The target is a MarR family transcriptional regulator from Nocardiaceae.

Target sequence: MSDDSAIAVGDVSVTAALLRAARVAAQATDDAFAADKLTVDHYLVLDTLAARPGATMAELRVDTRIPAPTLTRVVDRLVSIAAVYREVDPDDRRKVRVHPSPRGRQLHARLSLTVRDVEEQWLGELPAPESADLVRALAGLVRVGP

Starting minibinder sequence: MSKEEIERFYQILRDFFWLWLEDKGVTKISDEIKEEFKKEFFEEFPEYKNEDYYKLWEELFEEFKEDFEEYIEEERR

Backbone model:
């Protein structure tokens, strides 16, 4: 994405840089996932569940930062393609846990390769150590908010 | 409406209900809260804007509201 009213480099705040980078990443990933009829949000849910299978919907909301309306739609889509399944806690109807199926684990693995390819294209010249440092810094920023 | 359509709608509305109430910090469901929830639900799920689903929504919302009130009472004990 380009901006015809381009902001001079060096005046860009961290917030502005993150928002622009996130829009580039999301668009590129969504484009790459179009044949699957999936978006970056579906990937975020699968990626979170790979690390934390059986997360509750509330835990997914916190971990992914996807707004509740969108998260509900994303999870429903993943259920409809048999990538995840719901488990209602028999002792607490509020607690709906979401589990990756074997198909969902394979989908996540395939989508992860696609994400890596997309990232190689738009991260461009960033060396691997700097990429790892960037990921750590971003993970730290995500944990700071309310 | 088929049994499958009803079950899918139930699952969606239940998930949306508990997540939305938690995100909003709701501890009491007023008429105002119900109307805000209804508006946001149908904005996200415009495919359900028809009379069959409006009726089902009202029935299920009352069921979920009862569950919520029971939950809140249990937390106060």
């Amino acid at each position: 994405m380009s901006d015809d009213s381009a902001i001079a480099v060096g005046d860009v705040s961290v917030t502005a840089a993150l928002l622009r980078a996130a829009r580039v990443a999301a668009q590129a990933t969504d484009d790459a996932f179009a044949a699957d009829k999936l978006t970056v949000d579906h990937y975020l849910v699968l990626d979170t569940l790979a690390a934390r299978p059986g997360a509750t919907m509330a835990e997914l909301r916190v971990d992914t930062r996807i707004p509740a309306p969108t998260l509900t739609r994303v999870v429903d889509r993943l259920v409809s393609i048999a990538a995840v399944y719901r488990e209602v806690d028999p002792d607490d109807r509020r607690k709906v846990r979401v589990h990756p199926s074997p198909r969902g684990r394979q989908l996540h693995a395939r989508l992860s390769l696609t994400v890596r390819d997309v990232e190689e294209q738009w991260l461009g010249e960033l060396p691997a150590p700097e990429s790892a440092d960037l990921v750590r810094a971003l993970a730290g920023l995500v944990r700071v908010g309310p | 409406m088929s049994k499958e359509e009803i079950e899918r709608f139930y699952q969606i509305l239940r998930d949306f209900f508990w997540l939305w109430l938690e995100d909003k910090g709701v501890t009491k469901i007023s008429d105002e809260i119900k109307e805000e929830f209804k508006k946001e639900f149908f904005e996200e799920f415009p495919e359900y804007k028809n009379e069959d689903y409006y009726k089902l929504w009202e029935e299920l919302f009352e069921e979920f509201k009862e569950d919520f009130e029971e939950y809140i009472e249990e937390e106060r004990r």

All structures and binding effects described here are computed predictions, not measurements.

The first mutant, R8Y+E22S, alters the binder's first helix, where Arg8 forms a salt bridge with target Asp76 and Glu22 grazes target Ala58. After these replacements, predicted affinity is far lower. The complex cannot be modelled reliably. Losing the salt bridge is a plausible cause, though neither replacement is tested alone.

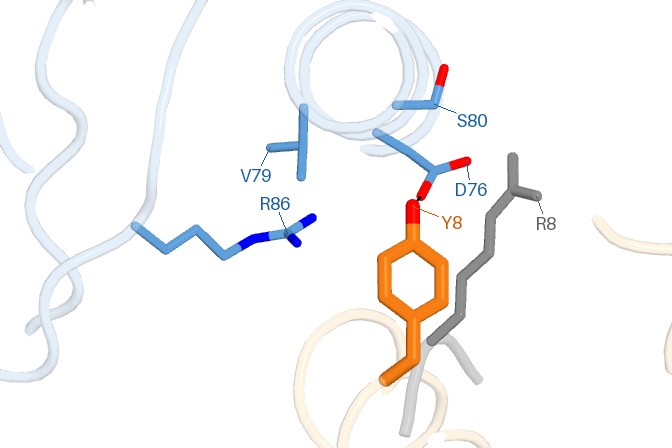
R8Y beside target Asp76 and Arg86, with the old side chain gray, the new one orange and target residues blue. Each close-up shows one of several predicted models, with close polar atoms joined by dashes; the description keeps to bonds found in a majority of the models.

R14Y+D23L replaces binder Arg14, which lies against target Val96 and near the like-charged Arg86, and binder Asp23, which pairs with target Arg61. The combination makes for a much worse predicted binder. No dependable pose emerges, so contacts cannot show which replacement is responsible.

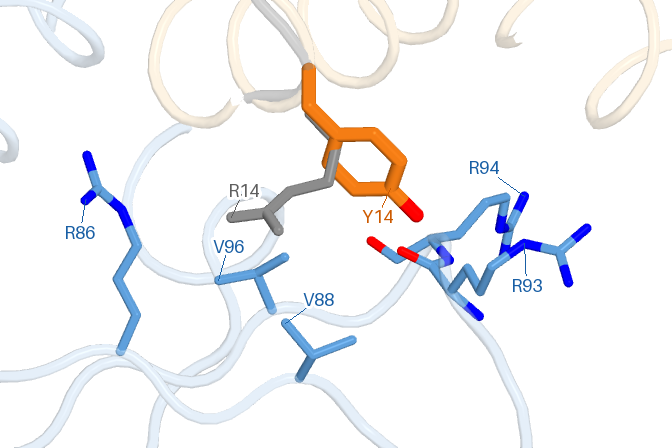
R14Y laid onto the earlier pose, near target Arg86 and Val96.

D23Y+E44W changes the same aspartate along with Glu44 in the second helix, which touches target Pro69 and makes a salt bridge and a backbone hydrogen bond with target Arg73. This variant is expected to bind less strongly. Tyr23 rests against target Arg61, and Trp44 keeps the proline contact and hydrogen bond, but both salt bridges disappear. Aromatic packing seems not to repay the lost charge pairing.

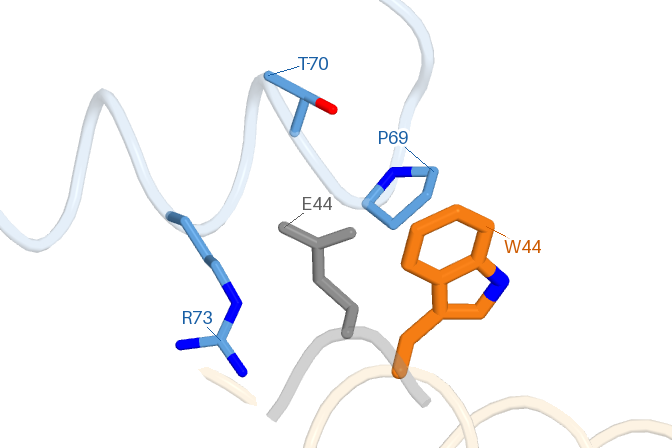
E44W beside target Pro69, Thr70 and Arg73.

D23Q gives target Arg61 a neutral amide in place of its acidic partner. After this replacement, computed affinity is about the same, and the starting design remains the running best. Gln23 contacts target Arg61 and Ala68 and hydrogen-bonds to the latter's backbone. Binder Glu22 takes over the salt bridge, and binder Leu19 reaches target Arg61 and Leu71, which may together offset the loss.

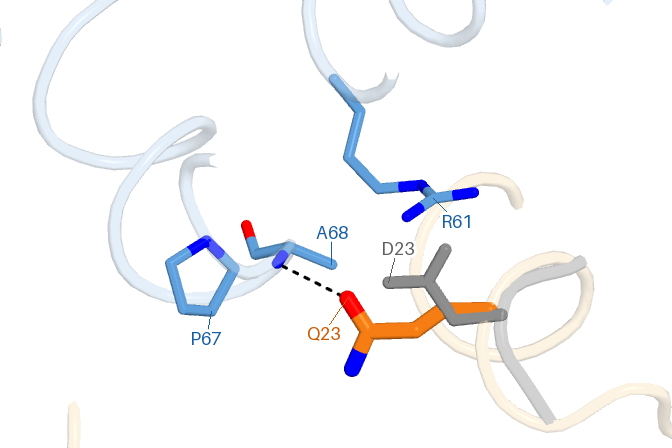
D23Q beside target Arg61, Pro67 and Ala68.

E22L puts a hydrophobic side chain where binder Glu22 skims target Ala58. Against the target, it makes for an essentially unchanged binder in the prediction. Leu22 is just as peripheral, so it probably buries little surface. Elsewhere, binder Glu74 gains a salt bridge to target Arg94 while binder Glu70 loses one to target Arg93.

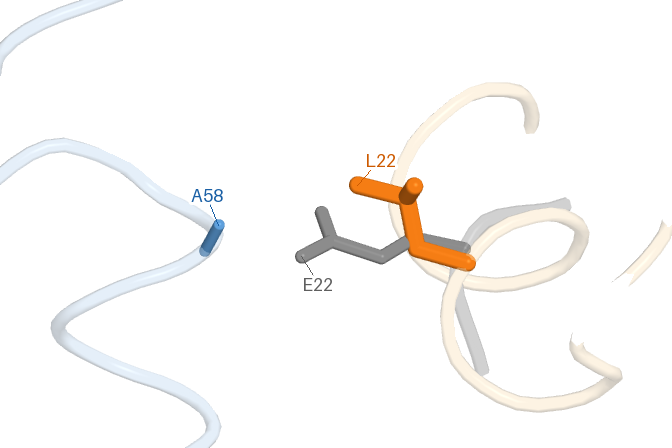
E22L beside target Ala58.

E40D shortens an acid in the binder's second helix that has no lasting contact with the target. The variant is predicted to bind about as strongly. Asp40 also stays out of the interface, which fits the neutral result.

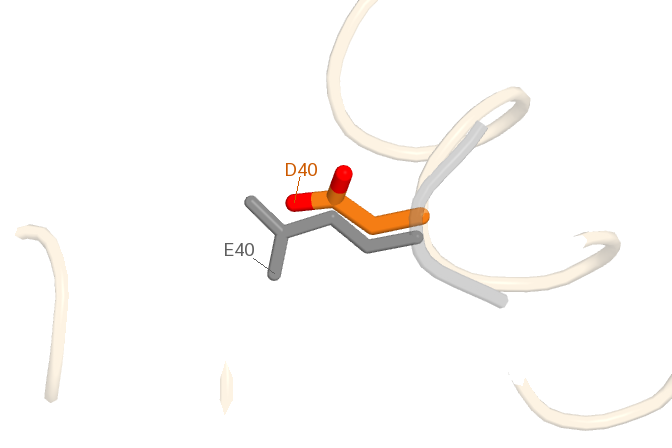
E40D, with no target residue close enough to draw.

F45L removes an aromatic ring from a binder loop, where it sits against target Thr72 and Arg73. After F45L, modelled affinity is lower. Leu45 keeps Arg73 but loses Thr72, although binder Ile12 now touches that threonine. The broad phenyl ring likely covers this patch better than a smaller, branched side chain.

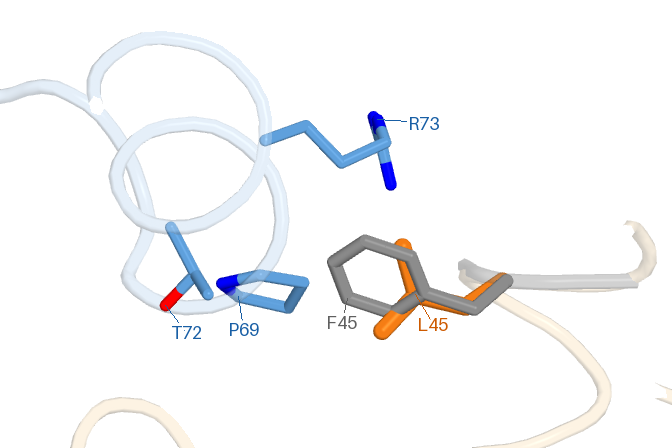
F45L beside target Pro69, Thr72 and Arg73.

D23Y+F45Y adds a hydroxyl to that ring and again removes the acid paired with target Arg61. It makes for a far worse predicted binder, with no trustworthy model of the complex. The hydroxyl may be hard to accommodate, but D23Y also appears in an earlier weakened mutant and could share the blame.

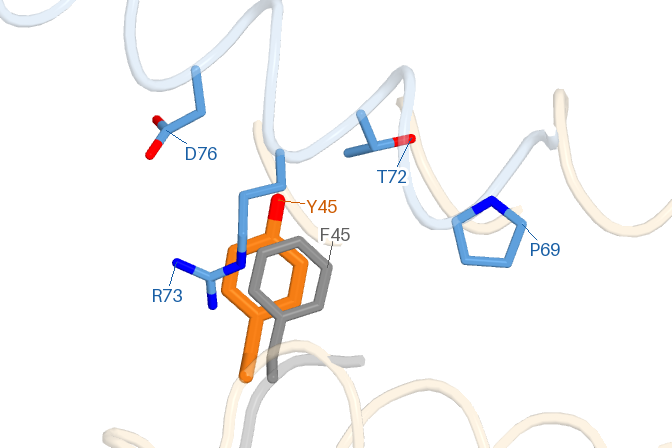
F45Y beside target Pro69, Thr72, Arg73 and Asp76.

F64I+E75L changes two residues in the binder's third helix, neither in steady contact with the target. This variant is expected to bind more strongly and becomes the running best. The new residues also stay off the target. Binder Ile12 gains target Thr72, binder Phe16 shifts from Thr72 to target Ala68, and binder Glu44 loses its salt bridge. These shifts do not clearly explain the gain; an effect on the binder's own packing is possible.

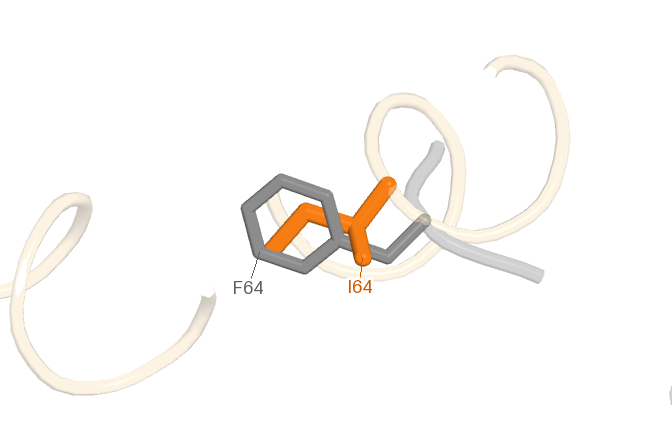
F64I, with no target residue near enough to show.

On that background, D15A trims a first-helix aspartate that touches target Met57 and forms a salt bridge with target Arg86. After D15A, predicted affinity is far lower. Ala15 still meets Met57, and the salt bridge is the only contact lost, which strongly suggests that this charge pair anchors the interface.

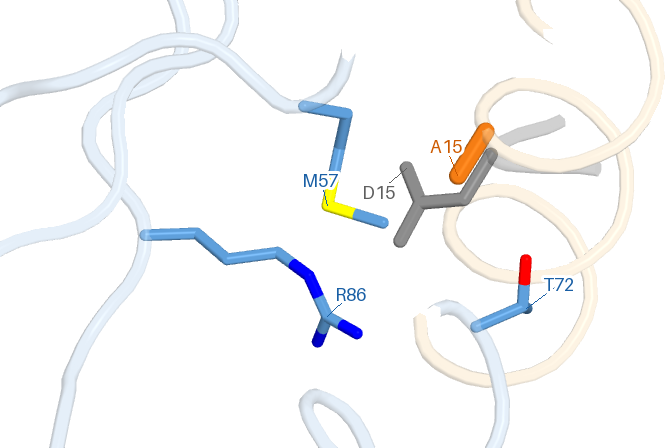
D15A beside target Met57, Thr72 and Arg86.

R14F+L19Q replaces the binder arginine near target Arg86 and the leucine nestled against target Met57, Arg61 and Ala68. The pair makes for a much worse binder by computation, and its placement is uncertain. A polar amide probably suits the leucine's largely nonpolar site poorly. However, both mutants with an aromatic residue at position 14 fare badly, so either replacement could matter.

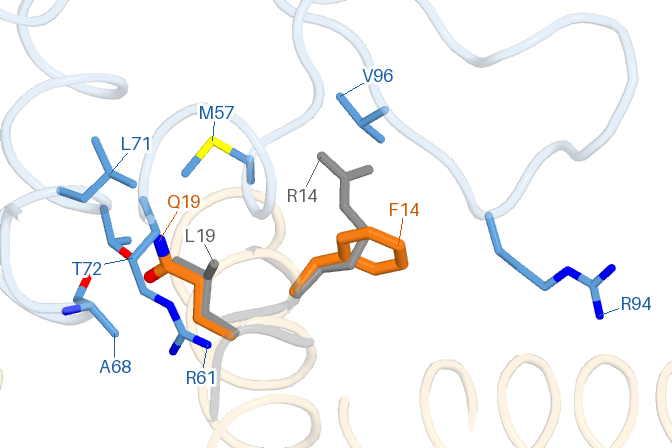
R14F+L19Q laid onto the earlier pose, near target Met57, Arg61, Ala68 and Val96.

Q11W enlarges a first-helix residue that leans on target Arg86. The variant is predicted to bind more strongly, and Trp11 joins the running best. It keeps Arg86 and extends to target Val88 and Val96, while binder Arg14 gains a hydrogen bond to the backbone of target Arg94. The wide indole likely helps by covering nonpolar surface on the target's strands.

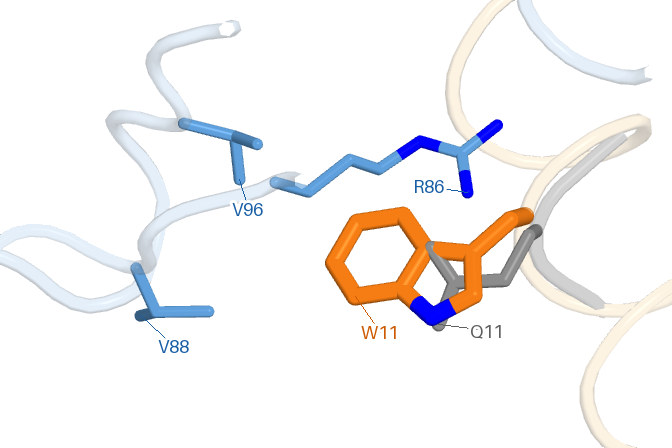
Q11W beside target Arg86, Val88 and Val96.

W18G removes the whole side chain of a first-helix tryptophan lying against target Arg94. After W18G, computed affinity is higher, and the replacement is carried forward. Gly18 hardly reaches Arg94, and binder Arg14, Asp67 and Glu74 lose their contacts with it. Instead, binder Phe68 meets Arg94 and binder Tyr71 hydrogen-bonds to target Asp92. Glycine usually destabilizes a helix, but here the freed space may let the target loop settle against the third helix.

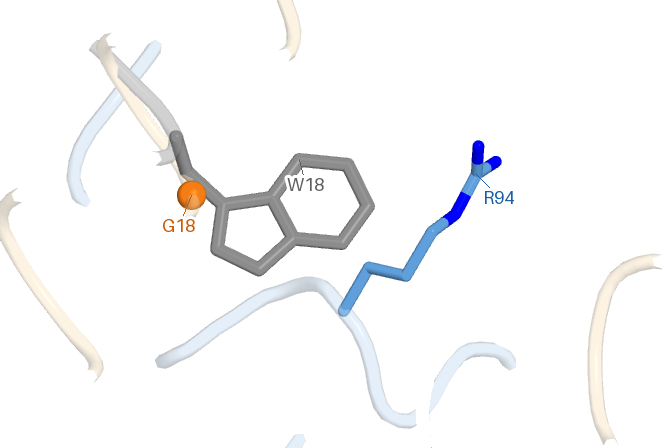
W18G beside target Arg94.

E22D+D67S+Y71K changes binder Glu22 and Asp67, which only brush target Ala58 and Arg93 respectively, and binder Tyr71, which contacts target Asp92 and Arg94. Together they make for a better predicted binder, the new running best. Asp22 forms a salt bridge with target Arg61, Ser67 stays marginal, and Lys71 hydrogen-bonds to the backbone of target Pro90 while lying along Asp91. Binder Val26 gains a backbone hydrogen bond with target Arg94, though Trp11 loses target Val96. Better polar matching may explain the gain, but no single replacement can be credited.

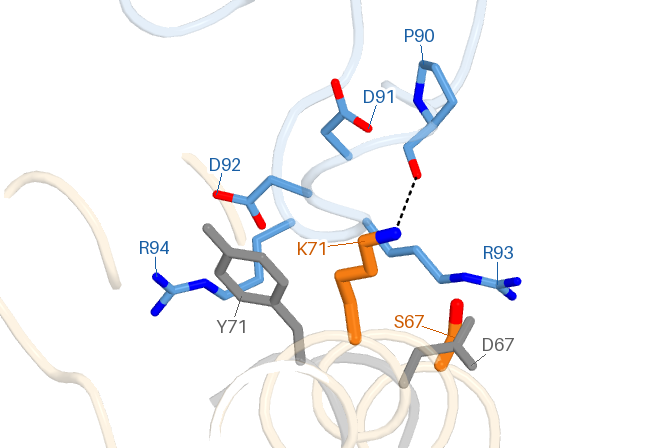
D67S+Y71K beside the target loop from Pro90 to Arg94.

F45W+E70I enlarges the binder ring on target Pro69, Thr72 and Arg73 and removes a third-helix acid paired with target Arg93. The variant is expected to bind about as strongly and is not kept. Trp45 covers the same residues, and Ile70 replaces the salt bridge with packing against Arg93. Both may be tolerated, or their effects may cancel.

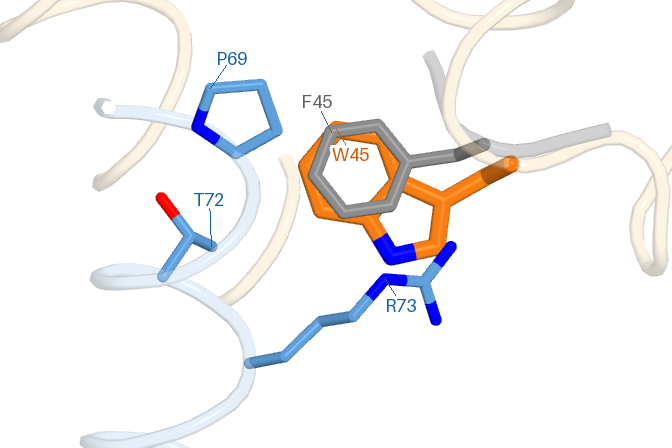
F45W beside target Pro69, Thr72 and Arg73.

K71I replaces the binder lysine that reaches target Pro90 and Asp91. After K71I, predicted affinity is far lower, and no convincing pose is found. Unlike lysine or the earlier tyrosine, isoleucine has a short, branched side chain that cannot donate a hydrogen bond, which probably makes it a poor partner for this polar loop.

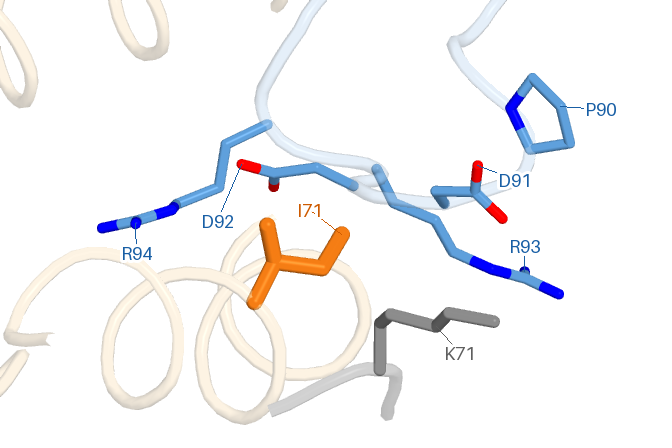
K71I laid onto the earlier pose, near target Pro90, Asp91 and Asp92.

The overall best is Q11W+W18G+E22D+F64I+D67S+Y71K+E75L, predicted to bind far more strongly than the start, with a confidently modelled interface.

Final sequence: MSKEEIERFYWILRDFFGLWLDDKGVTKISDEIKEEFKKEFFEEFPEYKNEDYYKLWEELFEEIKESFEEKIEELRR

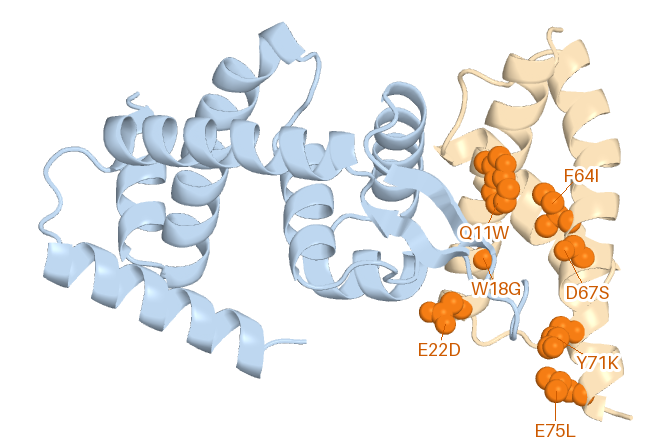
The final complex, with the target pale blue, the binder pale orange and side chains that differ from the start as orange spheres.

The predictions favor a binder that combines charge pairing with well-fitted nonpolar contacts. Single replacements support an acid at binder position 15 for target Arg86, tryptophan at 11 over the target's strands, an aromatic ring at 45 against target Thr72 and Arg73, little bulk at 18, and a long hydrogen-bond donor at 71 for the loop around target Pro90. Less direct evidence favors binder Arg8 facing target Asp76, an acid at 22 or 23 facing target Arg61, and hydrophobic residues at 12, 16 and 19 along the target's helices. Binder Ile64 and Leu75 are favored as a pair, for unclear reasons.

The predictions argue against alanine at 15, leucine at 45 and isoleucine at 71. Aromatics at 8, 14, 23 or 44, glutamine at 19 and tyrosine at 45 also warrant caution, though each is disfavored only in combination with another replacement.